# Side-chain changes in a nanobody against a Spongiactinospora calmodulin-binding protein

A site built mostly from loops, with charged groups set among hydrophobic ones, poses a chemical problem: a binder has to cover the nonpolar surface while compensating any polar group it takes out of water. The target here is a calmodulin-binding protein from Spongiactinospora, possibly a single domain of it.

Target sequence: MRRIAGRAGAALAAVVLAGTLAPPAQAEVKAYFEFEYPPNAGKWVIKLVEPAKIQHARDLLSGATNADPHVKGWIVKVRAPHNDKWSWHYDPHSITFIARGSRSCDAPPAEVERRLAEVGDTFLPGRIWCPRRSRILREVR

Starting nanobody: DVQLVESGGGLVQPGGSLRLSCAASESPISSDTMAWYRQGPGEQRELVAVIDSKGKTDYADSVKGRFTISRDNAKNMVYLLMSNLRPEDTAVYYCNRNGEDPWGQGTQVTVSS

The two are predicted to dock like this:
């Protein structure tokens, strides 16, 4: 009796074909991810602008991969809205995922903030920051 | 479609100067972080200069002291004054808004004797 609308199910499938398919992923030209430096050594947000890197970050969050879990990039010494706790941010076009950072580019985010004037000179040579304990937490916004 | 238009590039001798301009359209830039990137032959696009909404600036080490980024929010314009140009500054220069698409078509700077 309740299954007489089986043709309605076919109409729902036709409606799905006609109008309910999700938009293509082209809307994801940018995405934001929060990282932490455990334990309790600060959090920051990175902006990714490349589809492959956005997908890698999502794969880390879902557990689809455990490869290259850490980040590395070039420090820009101005505030960005997505990272507004700090006076700096990664250049979004410089960000790469890596298996392990070196000691020469490792620091907690608060140390980057405190020593920002020294970044690229006596601290974080080449302005590269590669926090060795970095851990992706969540996609934001 | 194109909301950023770069201009002012050209051929210049080493030691010369150029002023690049970026005209933004569609919306005011007053609350945006604006930047110049460049891409040399066979190279990846790299950040050259950035200016935040409060006028604070930062530069790549290779251009610091030679290049100056500025903004004119009333005209919706961003500028890059390049001085003491070197052959390694040869690139297509792109203006950018908040690190996002779209990019303009860029303006070619060629430094050659």
């Amino acid at each position: 009796m309740r299954r007489i609308a089986g043709r309605a199910g076919a109409a729902l499938a036709a409606v799905v074909l006609a109008g309910t398919l999700a938009p293509p992923a082209q809307a994801e030209v940018k995405a934001y991810f929060e990282f932490e430096y455990p334990p309790n050594a600060g959090k920051w947000v990175i902006k990714l602008v490349e589809p492959a890197k956005i997908q890698h970050a999502r794969d880390l969050l879902s557990g689809a991969t455990n490869a290259d879990p850490h980040v590395k990039g070039w420090i820009v010494k101005v505030r960005a809205p997505h990272n507004d706790k700090w006076s700096w941010h990664y250049d979004p076009h410089s960000i790469t995922f890596i298996a392990r950072g070196s000691r020469s580019c490792d620091a907690p985010p608060a140390e980057v903030e405190r020593r920002l004037a020294e970044v690229g000179d006596t601290f974080l040579p080449g302005r590269i920051w590669c926090p060795r304990r970095s851990r992706i937490l969540r996609e934001v916004r | 479609d194109v909301q950023l238009v770069e201009s002012g590039g050209g051929l210049v001798q080493p030691g010369g100067s150029l002023r690049l301009s970026c005209a933004a359209s569609e919306s005011p830039i007053s609350s945006d972080t604006m930047a110049w990137y460049r891409q040399g032959p066979g190279e990846q696009r790299e950040l050259v200069a950035v200016i935040d909404s409060k006028g604070k600036t930062d530069y790549a080490d290779s251009v610091k002291g030679r290049f100056t980024i500025s903004r004119d929010n009333a005209k919706n314009m961003v500028y890059l004054l390049m001085s003491n140009l070197r052959p390694e500054d040869t690139a297509v220069y792109y203006c950018n808004r908040n690190g996002e698409d779209p990019w303009g078509q860029g303006t070619q700077v060629t430094v050659s004797s």

Every structure is predicted, and every effect comes from comparing computed interfaces, with nothing measured. Residues are numbered sequentially along each chain, without an antibody scheme. Each mutant is made from and compared with the reference, the best design so far.

## Proline in place of Val50, methionine in place of Tyr59

This mutant ranks far lower than the starting design, which remains the reference. In the binder's CDR2, Val50 rests against target Val76 and Val78, and the Tyr59 backbone hydrogen-bonds to target Arg127. The mutant cannot be placed reliably on the target. Proline may distort the backbone, but neither change is tested alone.

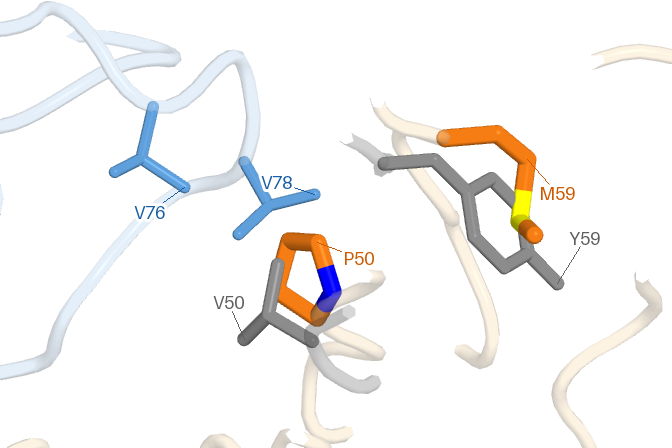
Proline in place of Val50 and methionine in place of Tyr59, with old side chains gray, new ones orange, and target Val76 and Val78 blue. Dashes in these pictures mark polar contacts in a single prediction; only those that persist from model to model count as bonds in the text.

## Glutamate in place of Asn98

Glutamate ranks higher, and this mutant becomes the reference. Asn98, in CDR3, makes a backbone hydrogen bond to target Lys47. Glu98 instead hydrogen-bonds to target His89 and lies against it and Pro92, which seems to outweigh the nearby negative charge of target Asp91. Elsewhere, the backbone of binder Arg97 takes up a bond to Lys47, and binder Arg45 replaces Trp103 against target His93.

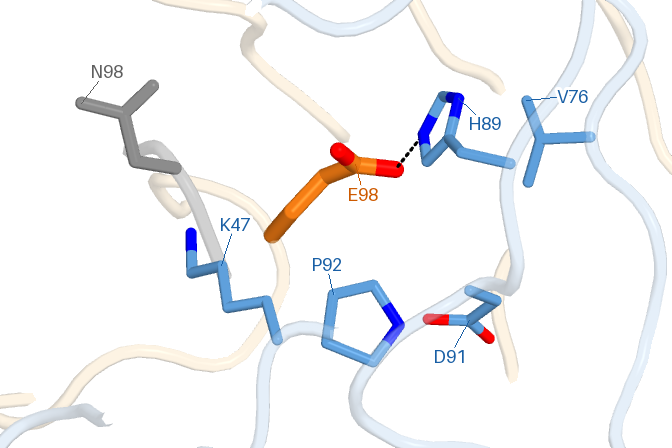
Glutamate in place of Asn98, the old binder overlaid on the new pose, with target Lys47, His89, Asp91 and Pro92.

## Glycine in place of Arg97

The mutant ranks lower and is set aside. Glycine keeps the backbone hydrogen bond to target Lys47, so that contact does not explain the drop. Added flexibility may leave CDR3 less well organized.

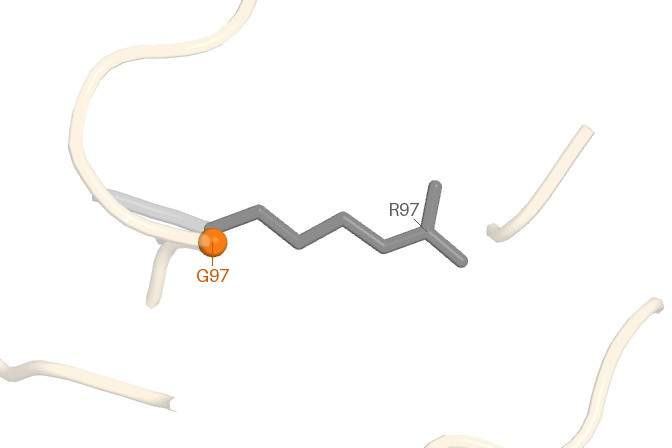
Glycine in place of Arg97, with no target residue near enough to draw.

## Asparagine in place of Asp101

This change ranks higher and is carried forward. Asp101 in CDR3 only grazes target Val29 and Val49, whereas Asn101 hydrogen-bonds to the Val49 backbone. An amide can donate a hydrogen bond where a carboxylate cannot, and it probably costs less to bury beside valines. Binder Trp103 also returns to target His93.

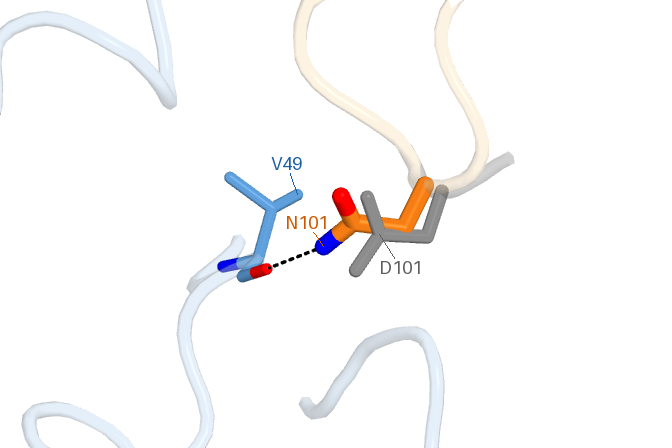
Asparagine in place of Asp101, beside target Val49.

## Isoleucine in place of Thr33, valine in place of Lys56

Together these rank higher, and both enter the reference. In CDR1, Thr33 hardly reaches target Pro81, while Ile33 settles against Ala80. In CDR2, Lys56 leans on target Val78, which the shorter valine only brushes. The new nonpolar contact is a plausible source of the gain, but the two contributions cannot be separated.

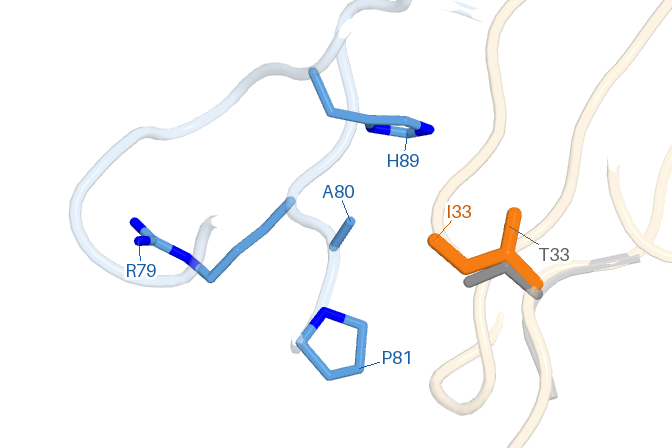
Isoleucine in place of Thr33, with target Arg79, Ala80, Pro81 and His89.

## Aspartate in place of Glu98, lysine in place of Glu100

The pair ranks far lower and is dropped. Asp98, a methylene shorter than glutamate, loses target His89 and Pro92 and makes a backbone hydrogen bond to Lys47. Binder Glu100 forms salt bridges with target Lys30 and Lys47; Lys100 gives these up and brings a like charge toward them. Either loss could be costly.

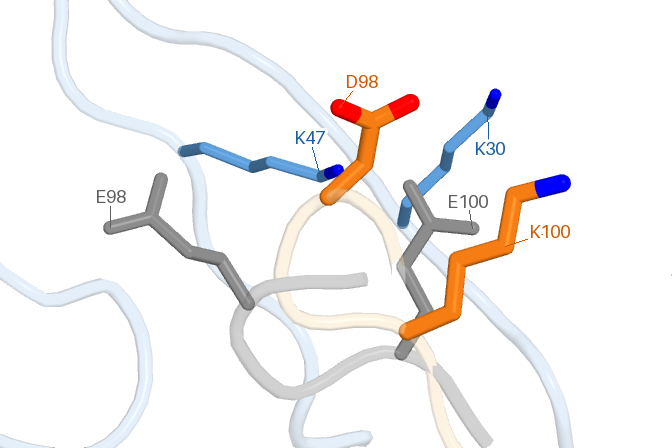
Aspartate in place of Glu98 and lysine in place of Glu100, the old binder overlaid on the new pose, with target Lys30 and Lys47.

## Leucine in place of Tyr59, threonine in place of Glu98

This mutant ranks far lower, leaving the reference unchanged. Leu59 preserves the backbone hydrogen bond to target Arg127. Thr98 trades target His89 and Pro92 for a backbone bond to Lys47, and binder Arg45 leaves target His93, although the Gly99 backbone gains a bond there. The contacts point toward position 98 without clearing the leucine.

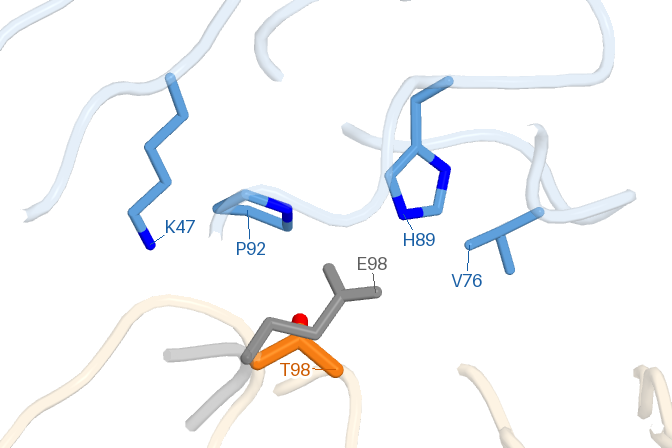
Threonine in place of Glu98, with target Lys47, Val76, His89 and Pro92.

## Valine in place of Asp52, isoleucine in place of Gly99

With both changes the design ranks far lower, and neither is kept. Asp52 sits at the fringe of target Val78 and Arg79, and Gly99 at that of Val49 and His93. No dependable arrangement of the mutant complex emerges. A branched side chain at 99 might disrupt the CDR3 turn, but this is conjecture.

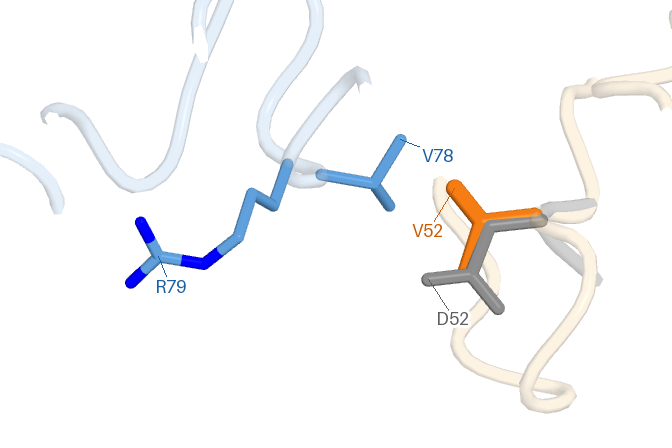
Valine in place of Asp52, the mutant overlaid on the earlier pose, with target Val78 and Arg79.

## Isoleucine in place of Thr57

The ranking is essentially unchanged, so threonine stays. Either side chain at this CDR2 position merely skims target Val78, and the extra hydrophobic surface apparently finds little to cover.

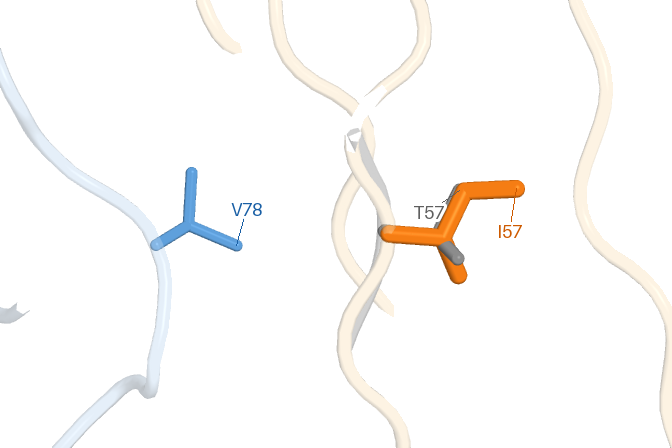
Isoleucine in place of Thr57, near target Val78.

## Aspartate in place of Glu100

Aspartate ranks lower, and glutamate is retained. The salt bridges to target Lys30 and Lys47 survive, but the shorter side chain no longer lies along those lysines and Val29. Binder Trp103 also loses target His93. Charge alone seems insufficient here, with glutamate's length supplying useful packing.

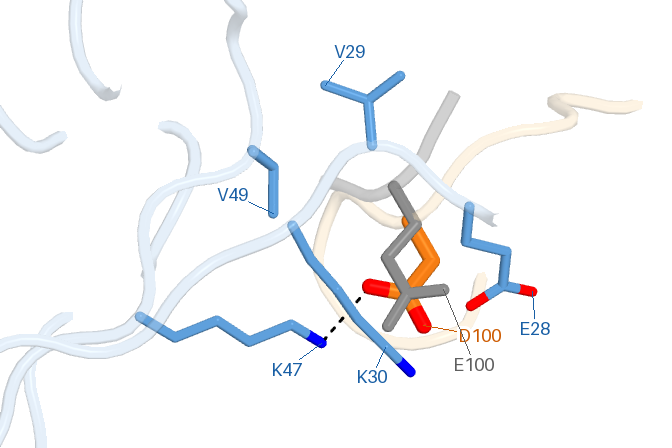
Aspartate in place of Glu100, with target Val29, Lys30 and Lys47.

## Tyrosine in place of Asp58, glutamine in place of Glu98

This combination ranks far lower and is discarded. In the reference, Asp58 of CDR2 touches target Lys77, hydrogen-bonds to its backbone and forms a salt bridge with Arg127, while Glu98 engages target His89. The mutant removes both carboxylates, and its placement is too uncertain to show what either replacement does.

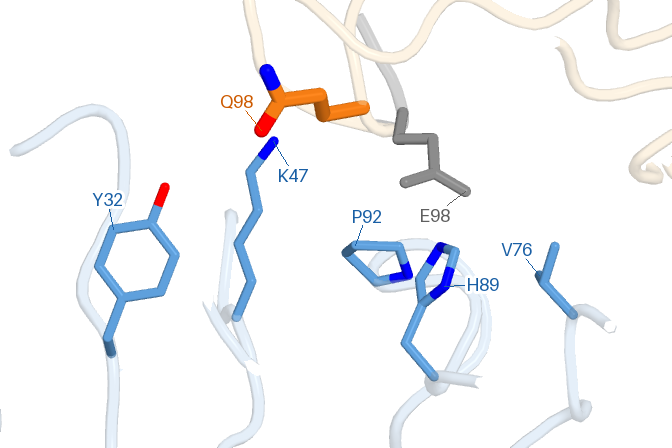
Glutamine in place of Glu98, the mutant overlaid on the earlier pose, with target Lys47, His89 and Pro92.

## Leucine in place of Ile33, serine in place of Gly99

The mutant ranks lower, so the reference holds. Leu33 still meets target Ala80. Ser99 gains contact with target Pro92 and a backbone hydrogen bond to His93, but neighboring Glu98 loses target His89, and binder Arg45 loses His93. Serine may rearrange the loop at a net cost, though leucine could also contribute.

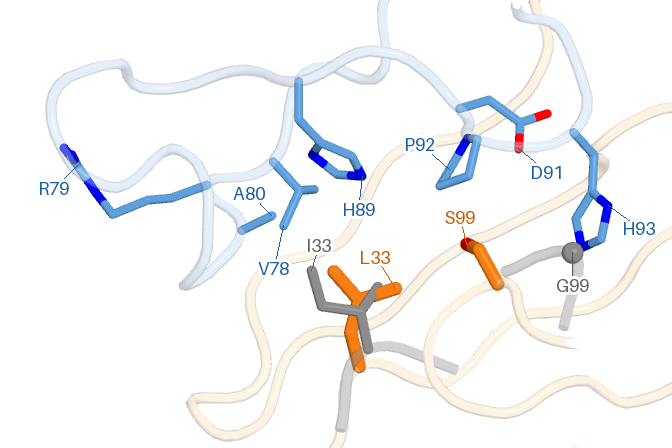
Leucine in place of Ile33 and serine in place of Gly99, with target Ala80, His89, Pro92 and His93.

## Tryptophan in place of Glu98, serine in place of Glu100

These changes rank far lower and go no further. Despite its size, Trp98 does not take over the contacts with target His89 and Pro92, making only a backbone bond to Lys47. Ser100 has faint contact with target Glu28 and His93 and no salt bridges. Both acidic anchors of CDR3 vanish at once, so their shares are unknown.

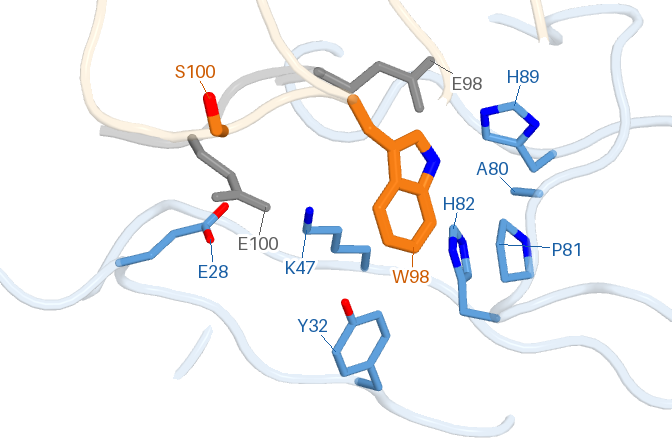
Tryptophan in place of Glu98 and serine in place of Glu100, with target Glu28, Lys47 and His89.

## Tryptophan in place of Thr57

Tryptophan ranks about level with the reference and is not adopted. Even this large ring makes only glancing contact with target Val78. Binder Val50 gains contact with that valine, to no evident benefit.

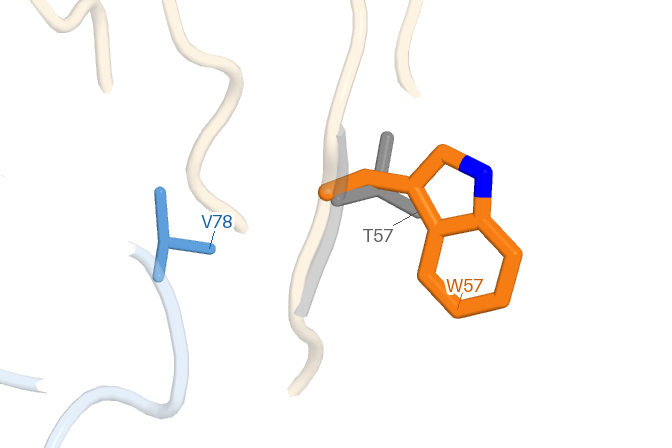
Tryptophan in place of Thr57, near target Val78.

## Proline in place of Glu98

The proline mutant ranks far lower, and Glu98 stays. Contacts with target His89 and Pro92 give way to a backbone bond to Lys47, and the binder shifts. Its Tyr37, Arg45 and Glu100 lose packing against target Asp91, His93 and Lys47, respectively. Both the missing glutamate and proline's constrained backbone probably matter.

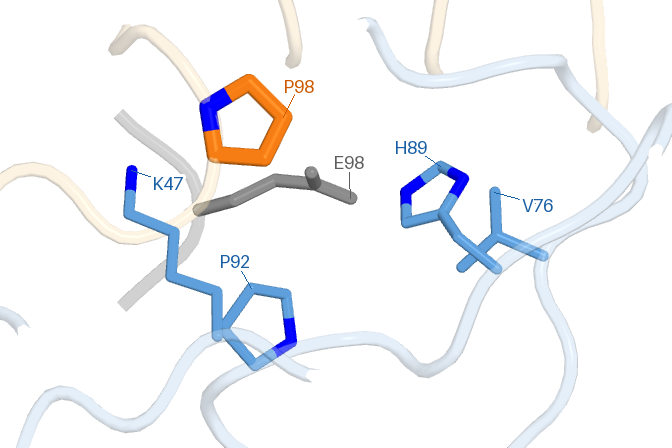
Proline in place of Glu98, with target Lys47, Val76, His89 and Pro92.

## Tyrosine in place of Asp58

On its own, this change ranks far lower and is not kept. Tyr58 spreads over target Val76, Lys77 and Arg127 and hydrogen-bonds to the arginine. However, the salt bridge and the bond to the Lys77 backbone disappear. Binder Tyr59 also loses its backbone bond to Arg127, and binder Leu47 leaves target Trp74. Aromatic contact appears a poor substitute for a compact, well-paired carboxylate.

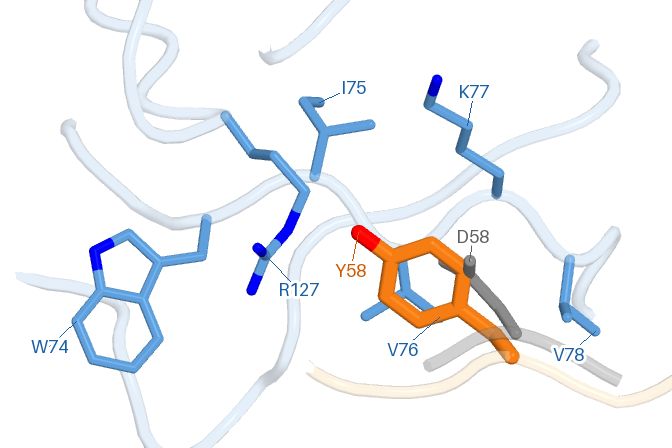
Tyrosine in place of Asp58, with target Trp74, Val76, Lys77 and Arg127.

## Serine in place of Asp52

Serine ranks about the same, and the reference keeps aspartate. Asp52 is only marginally in contact with target Val78 and Arg79, and Ser52 with Val78, suggesting that this charge contributes little.

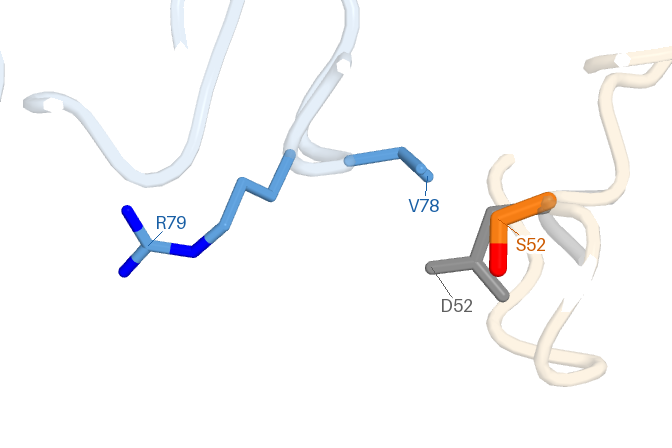
Serine in place of Asp52, with target Val78 and Arg79.

## The final design and what the target wants

The best design carries isoleucine in place of Thr33, valine in place of Lys56, glutamate in place of Asn98 and asparagine in place of Asp101. It ranks far higher than the start, and its interface is predicted with confidence.

Final sequence: DVQLVESGGGLVQPGGSLRLSCAASESPISSDIMAWYRQGPGEQRELVAVIDSKGVTDYADSVKGRFTISRDNAKNMVYLLMSNLRPEDTAVYYCNREGENPWGQGTQVTVSS

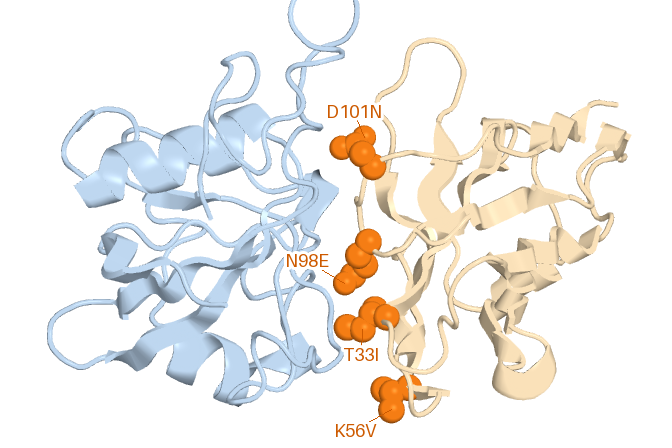
The whole final complex, with the target pale blue, the binder pale orange, and side chains that differ from the start as orange spheres.

The predictions favor acidic side chains of the appropriate length at three binder positions: aspartate at 58 for target Arg127 and the Lys77 backbone, glutamate at 98 for His89 and Pro92, and glutamate at 100 for Lys30 and Lys47. At 101 they prefer a neutral amide that can bond to the target's Val49 backbone.

Around these, binder Tyr37 and Leu47 meet target Asp91, binder Arg45 and Trp103 meet His93, and binder Leu47 and Val50 cover Trp74 and Val76. Isoleucine at 33, against target Ala80, and valine at 56 are supported only as a pair. Position 57 is indifferent to the larger residues tried, and 52 tolerates serine.

The predictions argue against an aromatic ring at 58, a shorter acid at 100, glycine at 97 and proline at 98. They also lean toward keeping Val50 and Gly99, although the evidence there comes only from paired changes.